The binder covers a patch on a DDE-type integrase/transposase/recombinase from Burkholderia, formed by two helical stretches and their adjoining loops. Leucine, isoleucine and methionine side chains share this surface with charged and polar ones. The binder is a helical minibinder of 79 residues. All structures and binding effects described here are computed, and none has been measured.

Target sequence, possibly a single domain of the protein: MPDEKRSFVAEHAGSIWYGDVLHGPTLLLNGRRRKVYLVSLMDDASRLIAHSAFCLSENALEIEGVLKQALMRRGIPGKLVVDNGSAYRSATLQGICARLGIRLVHCQPYQPTSKGKLERWHRTLRSLFLAELDTTHIRELGDLNARLWAWIETIYHQSRHSALGEHTPLSRYQQ

Starting binder: MDPEAVAEARRLYAKLKEMEEKGEVNESDPGYKNVLLFLLAAVDQILGIEPDPEAVKAIKAMPSSEIFKEAKELVKKLE

The predicted pose of the binder on its target:
């Protein structure tokens, strides 16, 4: 029974998430060369990944799917900050956010402060996940994502993050 | 109506309906409720129903079983 929790779930109001897409490598998936895209939503305060997934495109439906999973796992944020990319400008995404009470904010070009946290995440992902990935044994997108999710939960969320002092993303998120 | 958006909403509804039929839903699960809210938001957008902050507040206060009933009726309008 989660009745004496610090109301962590009930206090998700006002949370800020950042969204971005990393262009990933080309992999041999189901016998075909496919470029993958990493779609990520990150919690601003804790650097916790609300959800992230490799996708076969960066269109609006892929972004909406990641948002759905993040909402299921982490609650509904008050604000979602994204770049000016065309997929984030879709009427469908804007409408879903409005109807969920999520303030969707598009970063202006050349505003580096909102990009720094996501750029740090992407650098960490490249250097610690992609660089160590044995792509010769990845045959399906689902296998790639299962490895990503295991790494996020067992390594990234559990490791101290220099921007958080002595905290991990998970320990900071739980406060 | 955007046909890709319609197809995605119908796929999500079909998955949630299957979960309801199998008894795999927990009325108090906030994650399940959030996915239902996502479905309603997507369908409202497809149908051109204007956002209404008071309606958003009211729907978020509803139990999941009532939200599912609303989703069921709205998804019929996509056909």
């Amino acid at each position: 029974m989660p009745d004496e929790k610090r109301s962590f779930v009930a206090e998700h109001a006002g949370s800020i998430w950042y969204g971005d897409v990393l262009h990933g490598p080309t992999l041999l998936l189901n016998g075909r060369r496919r470029k993958v895209y990493l779609v990520s939503l990150m919690d601003d305060a804790s650097r916790l990944i609300a959800h992230s997934a490799f996708c076969l495109s960066e269109n609006a439906l892929e972004i909406e799917g990641v948002l759905k999973q993040a909402l299921m796992r982490r609650g509904i944020p008050g604000k979602l900050v994204v770049d000016n990319g065309s997929a984030y400008r879709s009427a469908t995404l804007q409408g879903i956010c409005a109807r969920l009470g999520i303030r969707l904010v598009h970063c202006q070009p050349y505003q580096p402060t909102s990009k720094g946290k996501l750029e740090r995440w992407h650098r960490t992902l490249r250097s610690l996940f992609l660089a160590e990935l044995d792509t010769t044994h990845i045959r399906e997108l689902g296998d790639l994502n299962a490895r990503l999710w295991a790494w996020i939960e067992t390594i990234y969320h559990q490791s101290r993050h220099s921007a958080l002092g002595e905290h991990t993303p998970l320990s900071r998120y739980q406060q | 109506m955007d046909p890709e958006a319609v197809a995605e909403a119908r796929r999500l509804y079909a998955k949630l309906k299957e979960m309801e039929e199998k008894g795999e839903v927990n009325e108090s699960d906030p994650g399940y409720k959030n996915v239902l809210l996502f479905l309603l938001a997507a369908v409202d957008q497809i149908l051109g129903i204007e956002p209404d902050p008071e309606a958003v507040k009211a729907i978020k206060a509803m139990p999941s079983s009532e939200i599912f009933k609303e989703a069921k009726e709205l998804v019929k309008k996509l056909e």

Binder helix 1 lies against target L61 and K68. Helix 2 runs across the patch from target L71 and M72 to I96 and R99, and the following loop and helix 3 meet R99 and L100. Each trial edits the current lead, the best design so far, which is initially the starting binder.

## Trial 1: F38->M

Binder F38, in helix 2, rests against target E64, K68 and I96. The predicted call on F38->M is much worse.

The variant has no reliable docked position. Methionine is also hydrophobic, but a flexible chain probably cannot replace a broad, rigid ring between the two target helices.

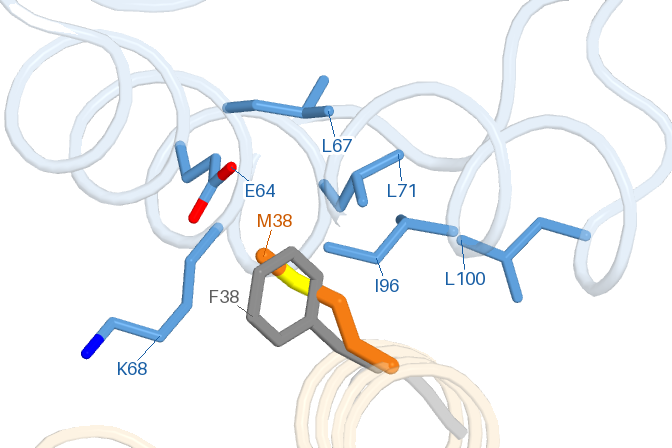
F38->M near target E64, K68 and I96, with the old side chain gray, the new one orange and target residues blue. Dashes in these pictures mark polar contacts in a single prediction; the text goes by what most predictions agree on, which may be fewer bonds.

## Trial 2: L12->I

Binder L12, in helix 1, leans on target K68. Here is what L12->I does in the model: it raises affinity, and the variant becomes the current lead.

I12 touches the same lysine, so the contacts do not explain the gain. Branching closer to the backbone may suit the hydrocarbon portion of K68 better.

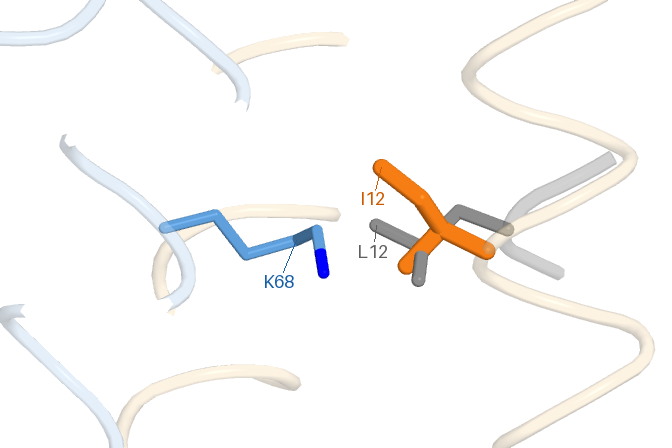
L12->I beside target K68.

## Trial 3: F38->E

In the current lead, binder F38 touches target L67 and L71 as well as E64, K68 and I96. The bottom line on F38->E is far poorer predicted binding.

No trustworthy complex emerges. Although glutamate could in principle pair with K68, it would bring a charge among hydrophobic side chains and near E64, while probably leaving the ring's space unfilled.

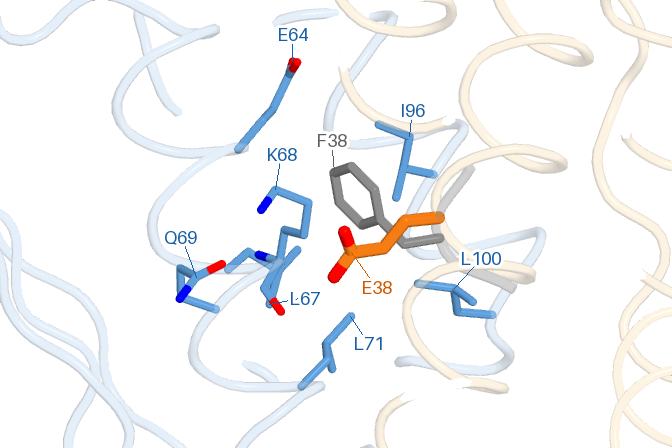
F38->E laid onto the earlier design's pose, among target E64, L67, K68, L71 and I96.

## Trial 4: N34->H

Binder N34, in helix 2, hydrogen-bonds to the backbone of target L71 and sits against L71 and I76. If N34->H is tested, it should come out far behind the current lead.

H34 keeps the hydrogen bond and those neighbors, and also reaches target G75. With no contact lost, the cause is unclear, though the ring may be too bulky so near the target backbone.

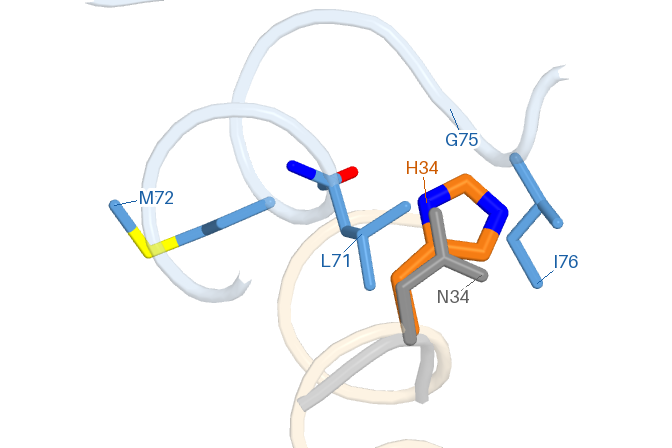
N34->H with target L71, M72, G75 and I76.

## Trial 5: N34->K

This edit replaces the same binder asparagine, bonded to the target L71 backbone and touching I76, with a long cationic chain. Predicted binding after N34->K is much weaker.

The model cannot place this variant with confidence. Lysine can donate hydrogen bonds, but its length and charge probably fit poorly where a short, neutral amide sits.

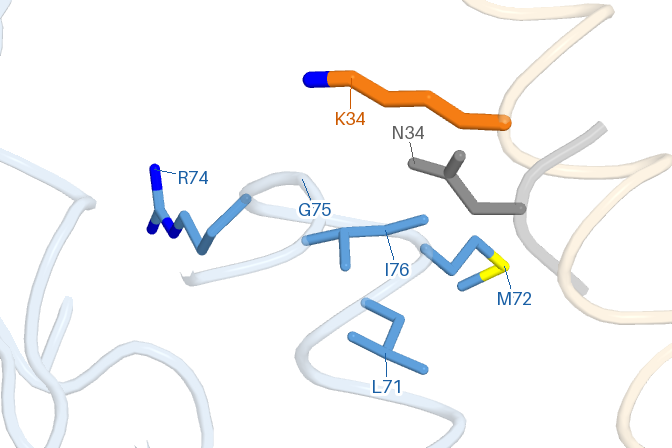
N34->K laid onto the earlier design's pose, near target L71, R74, G75 and I76.

## Trial 6: K60->F

Binder K60, in helix 3, lies against target L100 and hydrogen-bonds to its backbone. The computed call on K60->F is no real difference, so the current lead stays.

F60 gives up the hydrogen bond but contacts both target I76 and L100. The added hydrophobic contact may offset the loss, or this peripheral position may contribute little.

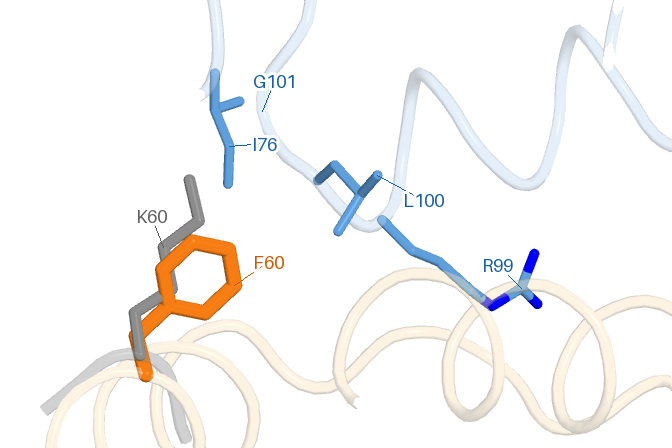
K60->F near target I76 and L100.

## Trial 7: L37->Y/I49->L

Binder L37, in helix 2, only grazes target I76 and L100, while I49, in the loop, hydrogen-bonds through its backbone to R99. Together, L37->Y/I49->L lower predicted affinity sharply.

The variant finds no dependable binding arrangement. Tyrosine might crowd the interface, or leucine might shift the loop, but the paired edits cannot be judged separately.

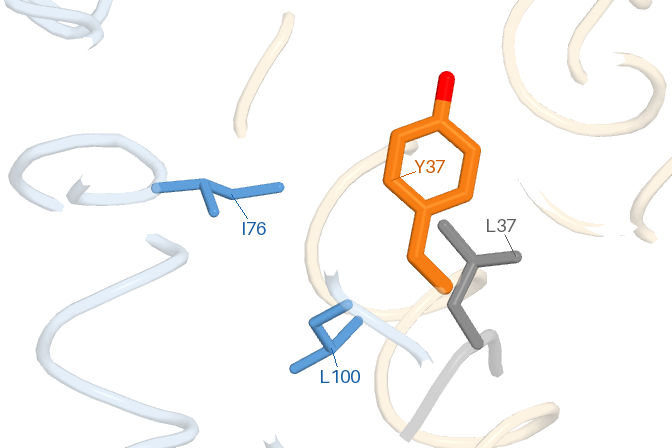
L37->Y beside target I76 and L100.

## Trial 8: Q45->E

Binder Q45, in helix 2, touches target T92 and R99, and hydrogen-bonds to R99 and the backbone of A91. The bottom line on Q45->E is much poorer modelled binding.

E45 still touches T92 and forms a salt bridge with R99, but the A91 bond disappears. Elsewhere, binder R11 comes close to the like-charged target K68. Glutamate cannot donate hydrogen bonds as glutamine does and is costlier to strip of water, which may outweigh the salt bridge.

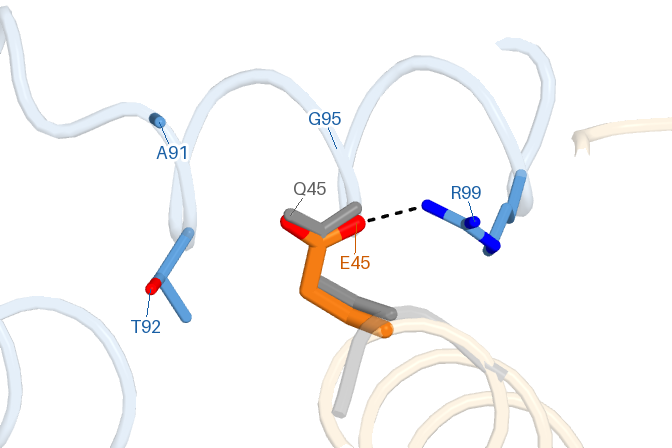
Q45->E with target A91, T92, G95 and R99.

## Trial 9: A41->I/K60->R

Binder A41, in helix 2, nestles against target I96, R99 and L100, and K60 touches L100 and bonds to its backbone. If A41->I/K60->R is tested, it is expected to fall far behind the current lead.

No convincing complex is predicted. A branched side chain at the closely surrounded position 41 could hold the helix off the target, although this trial alone cannot assign the blame.

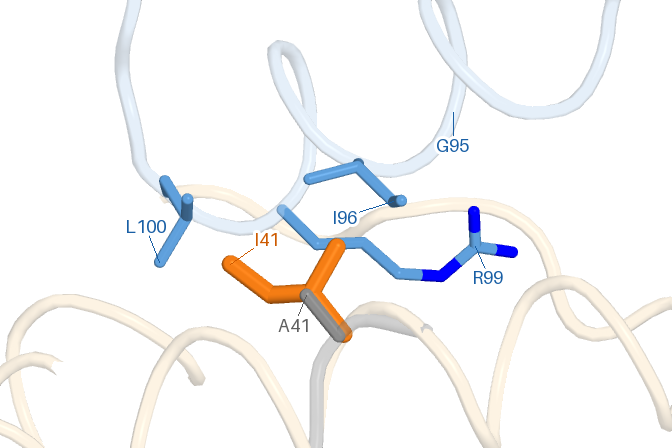
A41->I laid onto the earlier design's pose, against target G95, I96, R99 and L100.

## Trial 10: F38->Y

This edit adds a hydroxyl to binder F38, the ring surrounded by target E64, L67, K68, L71 and I96. Computed binding after F38->Y is much weaker.

Y38 hydrogen-bonds to the backbone of E64 and retains K68, L71 and I96, but no longer packs against E64 or L67. The hydroxyl probably displaces the ring. With methionine and glutamate also faring badly, the site appears to need both the shape and the nonpolar character of phenylalanine.

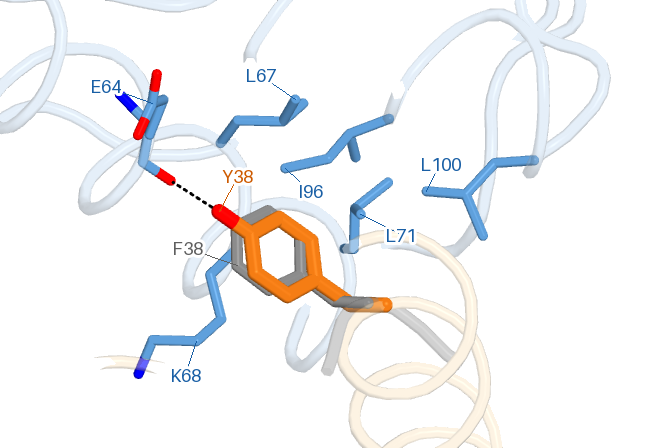
F38->Y among target E64, L67, K68, L71 and I96.

## Trial 11: D44->Q

Binder D44, in helix 2, rests against target R99. The predicted call on D44->Q is much better, and this variant becomes the current lead.

Q44 also rests on R99. Binder Q45 gains contact with target G95, and F38 loses contact with L71, suggesting that the helix settles a little differently. These shifts do not clearly explain so large a gain. Aspartate had no salt bridge to lose, and glutamine, which favors helices more, may steady this segment.

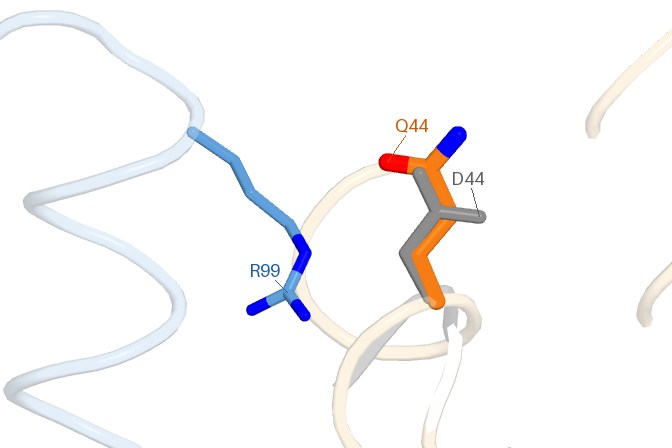
D44->Q beside target R99.

## Trial 12: I12->P/E50->T

Binder I12 contacts target K68, and E50, in the loop, only brushes R99. In the model, I12->P/E50->T lowers affinity greatly.

T50 gains a hydrogen bond to R99, but P12 scarcely reaches K68. Binder Q44 also loses its packing against R99, as does K60 against L100. Proline lacks the backbone NH that a helix needs, so distortion of helix 1 is a plausible cause, though neither edit is tested alone.

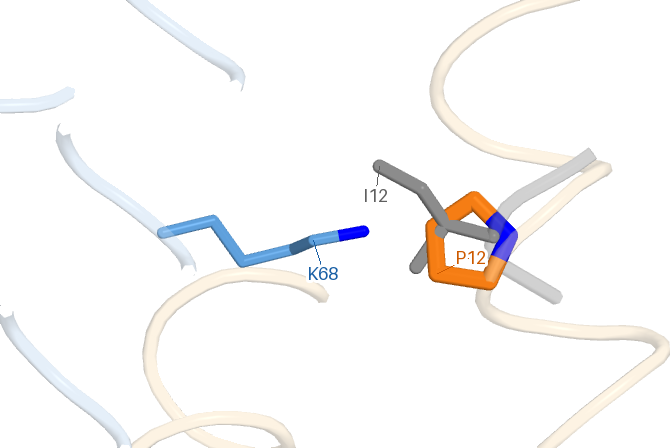
I12->P beside target K68.

## Trial 13: A5->M/A42->E

Binder A5, in helix 1, makes only glancing contact with target L61 and T92, while A42, in helix 2, touches I96. The bottom line on A5->M/A42->E is far poorer predicted binding.

M5 reaches T92. E42 keeps the I96 contact but brings its negative charge close to target E64, and binder F38 loses contact with L67. Repulsion beside a hydrophobic site is a likely explanation, although methionine may contribute.

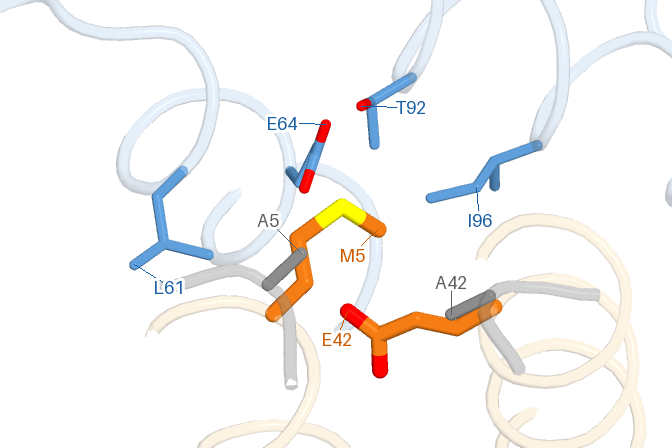
A5->M/A42->E with target L61, E64, T92 and I96.

## Trial 14: N34->Q

This edit lengthens binder N34, which bonds to the target L71 backbone and touches I76, by one methylene group. If N34->Q is tested, it should finish well behind the current lead.

Q34 spreads across target L71, M72, G75 and I76 but loses the hydrogen bond, and binder Q44 slips away from R99. Histidine kept that bond and also fared badly, so the common problem is probably size: every replacement tried is larger than asparagine.

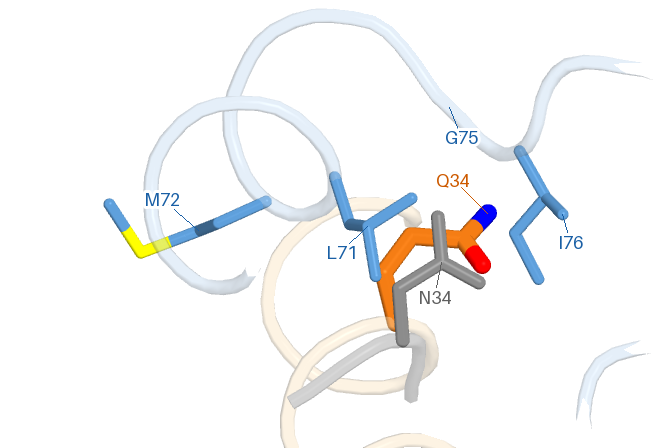
N34->Q with target L71, M72, G75 and I76.

## Trial 15: K60->R

Binder K60, which touches target L100 and bonds to its backbone, now becomes arginine without an accompanying edit. Predicted binding after K60->R is about the same, and the current lead is kept.

R60 preserves the hydrogen bond and packs against I76 instead of L100. This position seems to accept varied long or large side chains. That points to A41->I as the likelier cause of the loss in trial 9, although the lead has since changed.

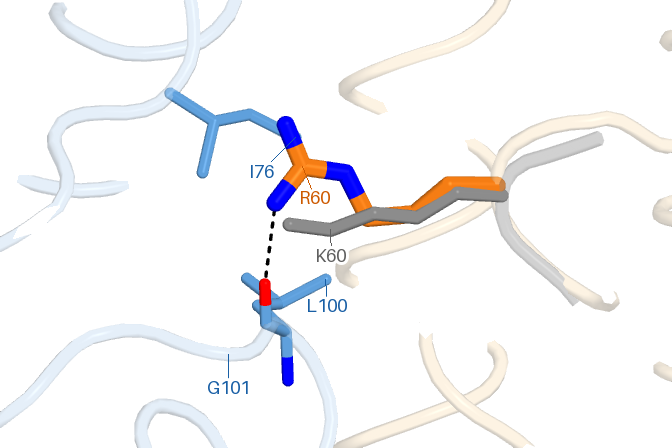
K60->R near target I76, L100 and G101.

## Trial 16: A5->H/A42->L

Binder A5 lies just within reach of target L61 and T92, and A42 sits on I96. The computed call on A5->H/A42->L is better, and both edits pass into the current lead.

H5 packs against L61, E64 and T92 and hydrogen-bonds to E64. L42 stays on I96, and binder K60 gains contact with target I76. Histidine plausibly fills a gap with a polar partner for E64, while leucine offers I96 more nonpolar surface. The credit belongs to the pair.

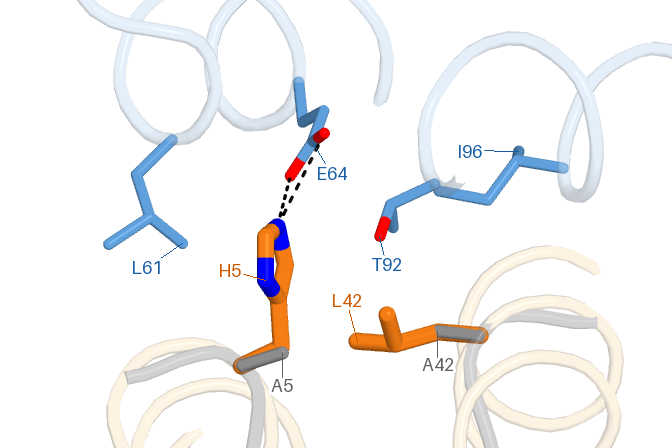
A5->H/A42->L with target L61, E64, T92 and I96.

## Trial 17: Q44->R/I49->A

Binder Q44 lies against target R99, which also hydrogen-bonds to the backbone of binder I49. Q44->R/I49->A leaves predicted affinity essentially unchanged, so neither edit is carried forward.

R44 still touches R99 despite their like charges, and A49 keeps the backbone bond, which needs no particular side chain. Unless the edits cancel, both are tolerated. Arginine, like glutamine, is long and favors helices, consistent with the explanation offered for D44->Q.

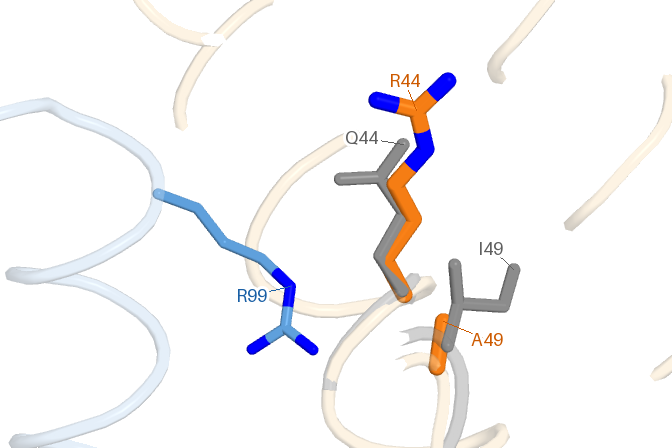
Q44->R/I49->A beside target R99.

## Trial 18: E50->Q

Binder E50, in the loop, is only marginally in contact with target R99. The bottom line on E50->Q is that predicted binding is about the same, and the current lead stands.

Q50 is similarly remote from R99. The charge at this position probably contributes little to the interface.

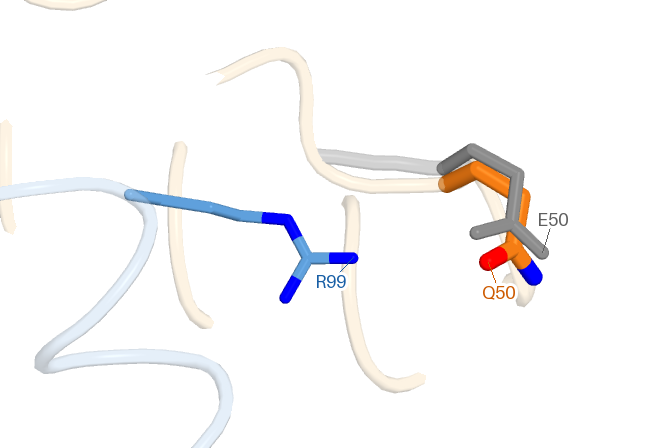
E50->Q near target R99.

## What the target favors

The best design comes from trial 16 and carries A5->H/L12->I/A42->L/D44->Q. It is predicted to bind far better than the starting binder, and its interface is modelled with confidence.

Its sequence is: MDPEHVAEARRIYAKLKEMEEKGEVNESDPGYKNVLLFLLALVQQILGIEPDPEAVKAIKAMPSSEIFKEAKELVKKLE

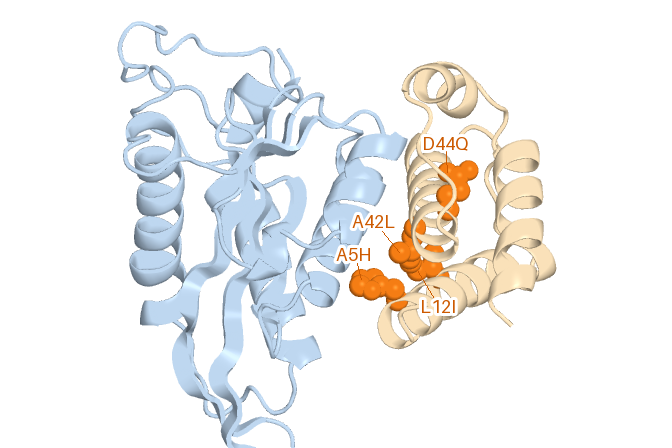
The whole final complex, with the target pale blue, the binder pale orange and side chains that differ from the start as orange spheres.

The predictions favor an interface built around binder helix 2. Position 38 calls for phenylalanine against target E64, K68 and I96, and position 34 for a compact asparagine bonded to the L71 backbone. Alanine appears safest at 41, against I96, R99 and L100. Beside R99, glutamine is preferred to aspartate at 44 and to glutamate at 45.

Further predicted gains come from isoleucine at binder position 12, against target K68, and from histidine at 5 together with leucine at 42, facing E64 and I96 respectively. Binder positions 50 and 60 tolerate the single edits tried, and 49 appears to contribute mainly through its backbone.

The predictions argue against enlarging binder N34, replacing F38 even with tyrosine, or assuming that target R99 needs an acidic partner. With less certainty, because the edits came in pairs, they also disfavor bulk at binder positions 37 and 41, proline within helix 1, and a negative charge at 42 next to target E64.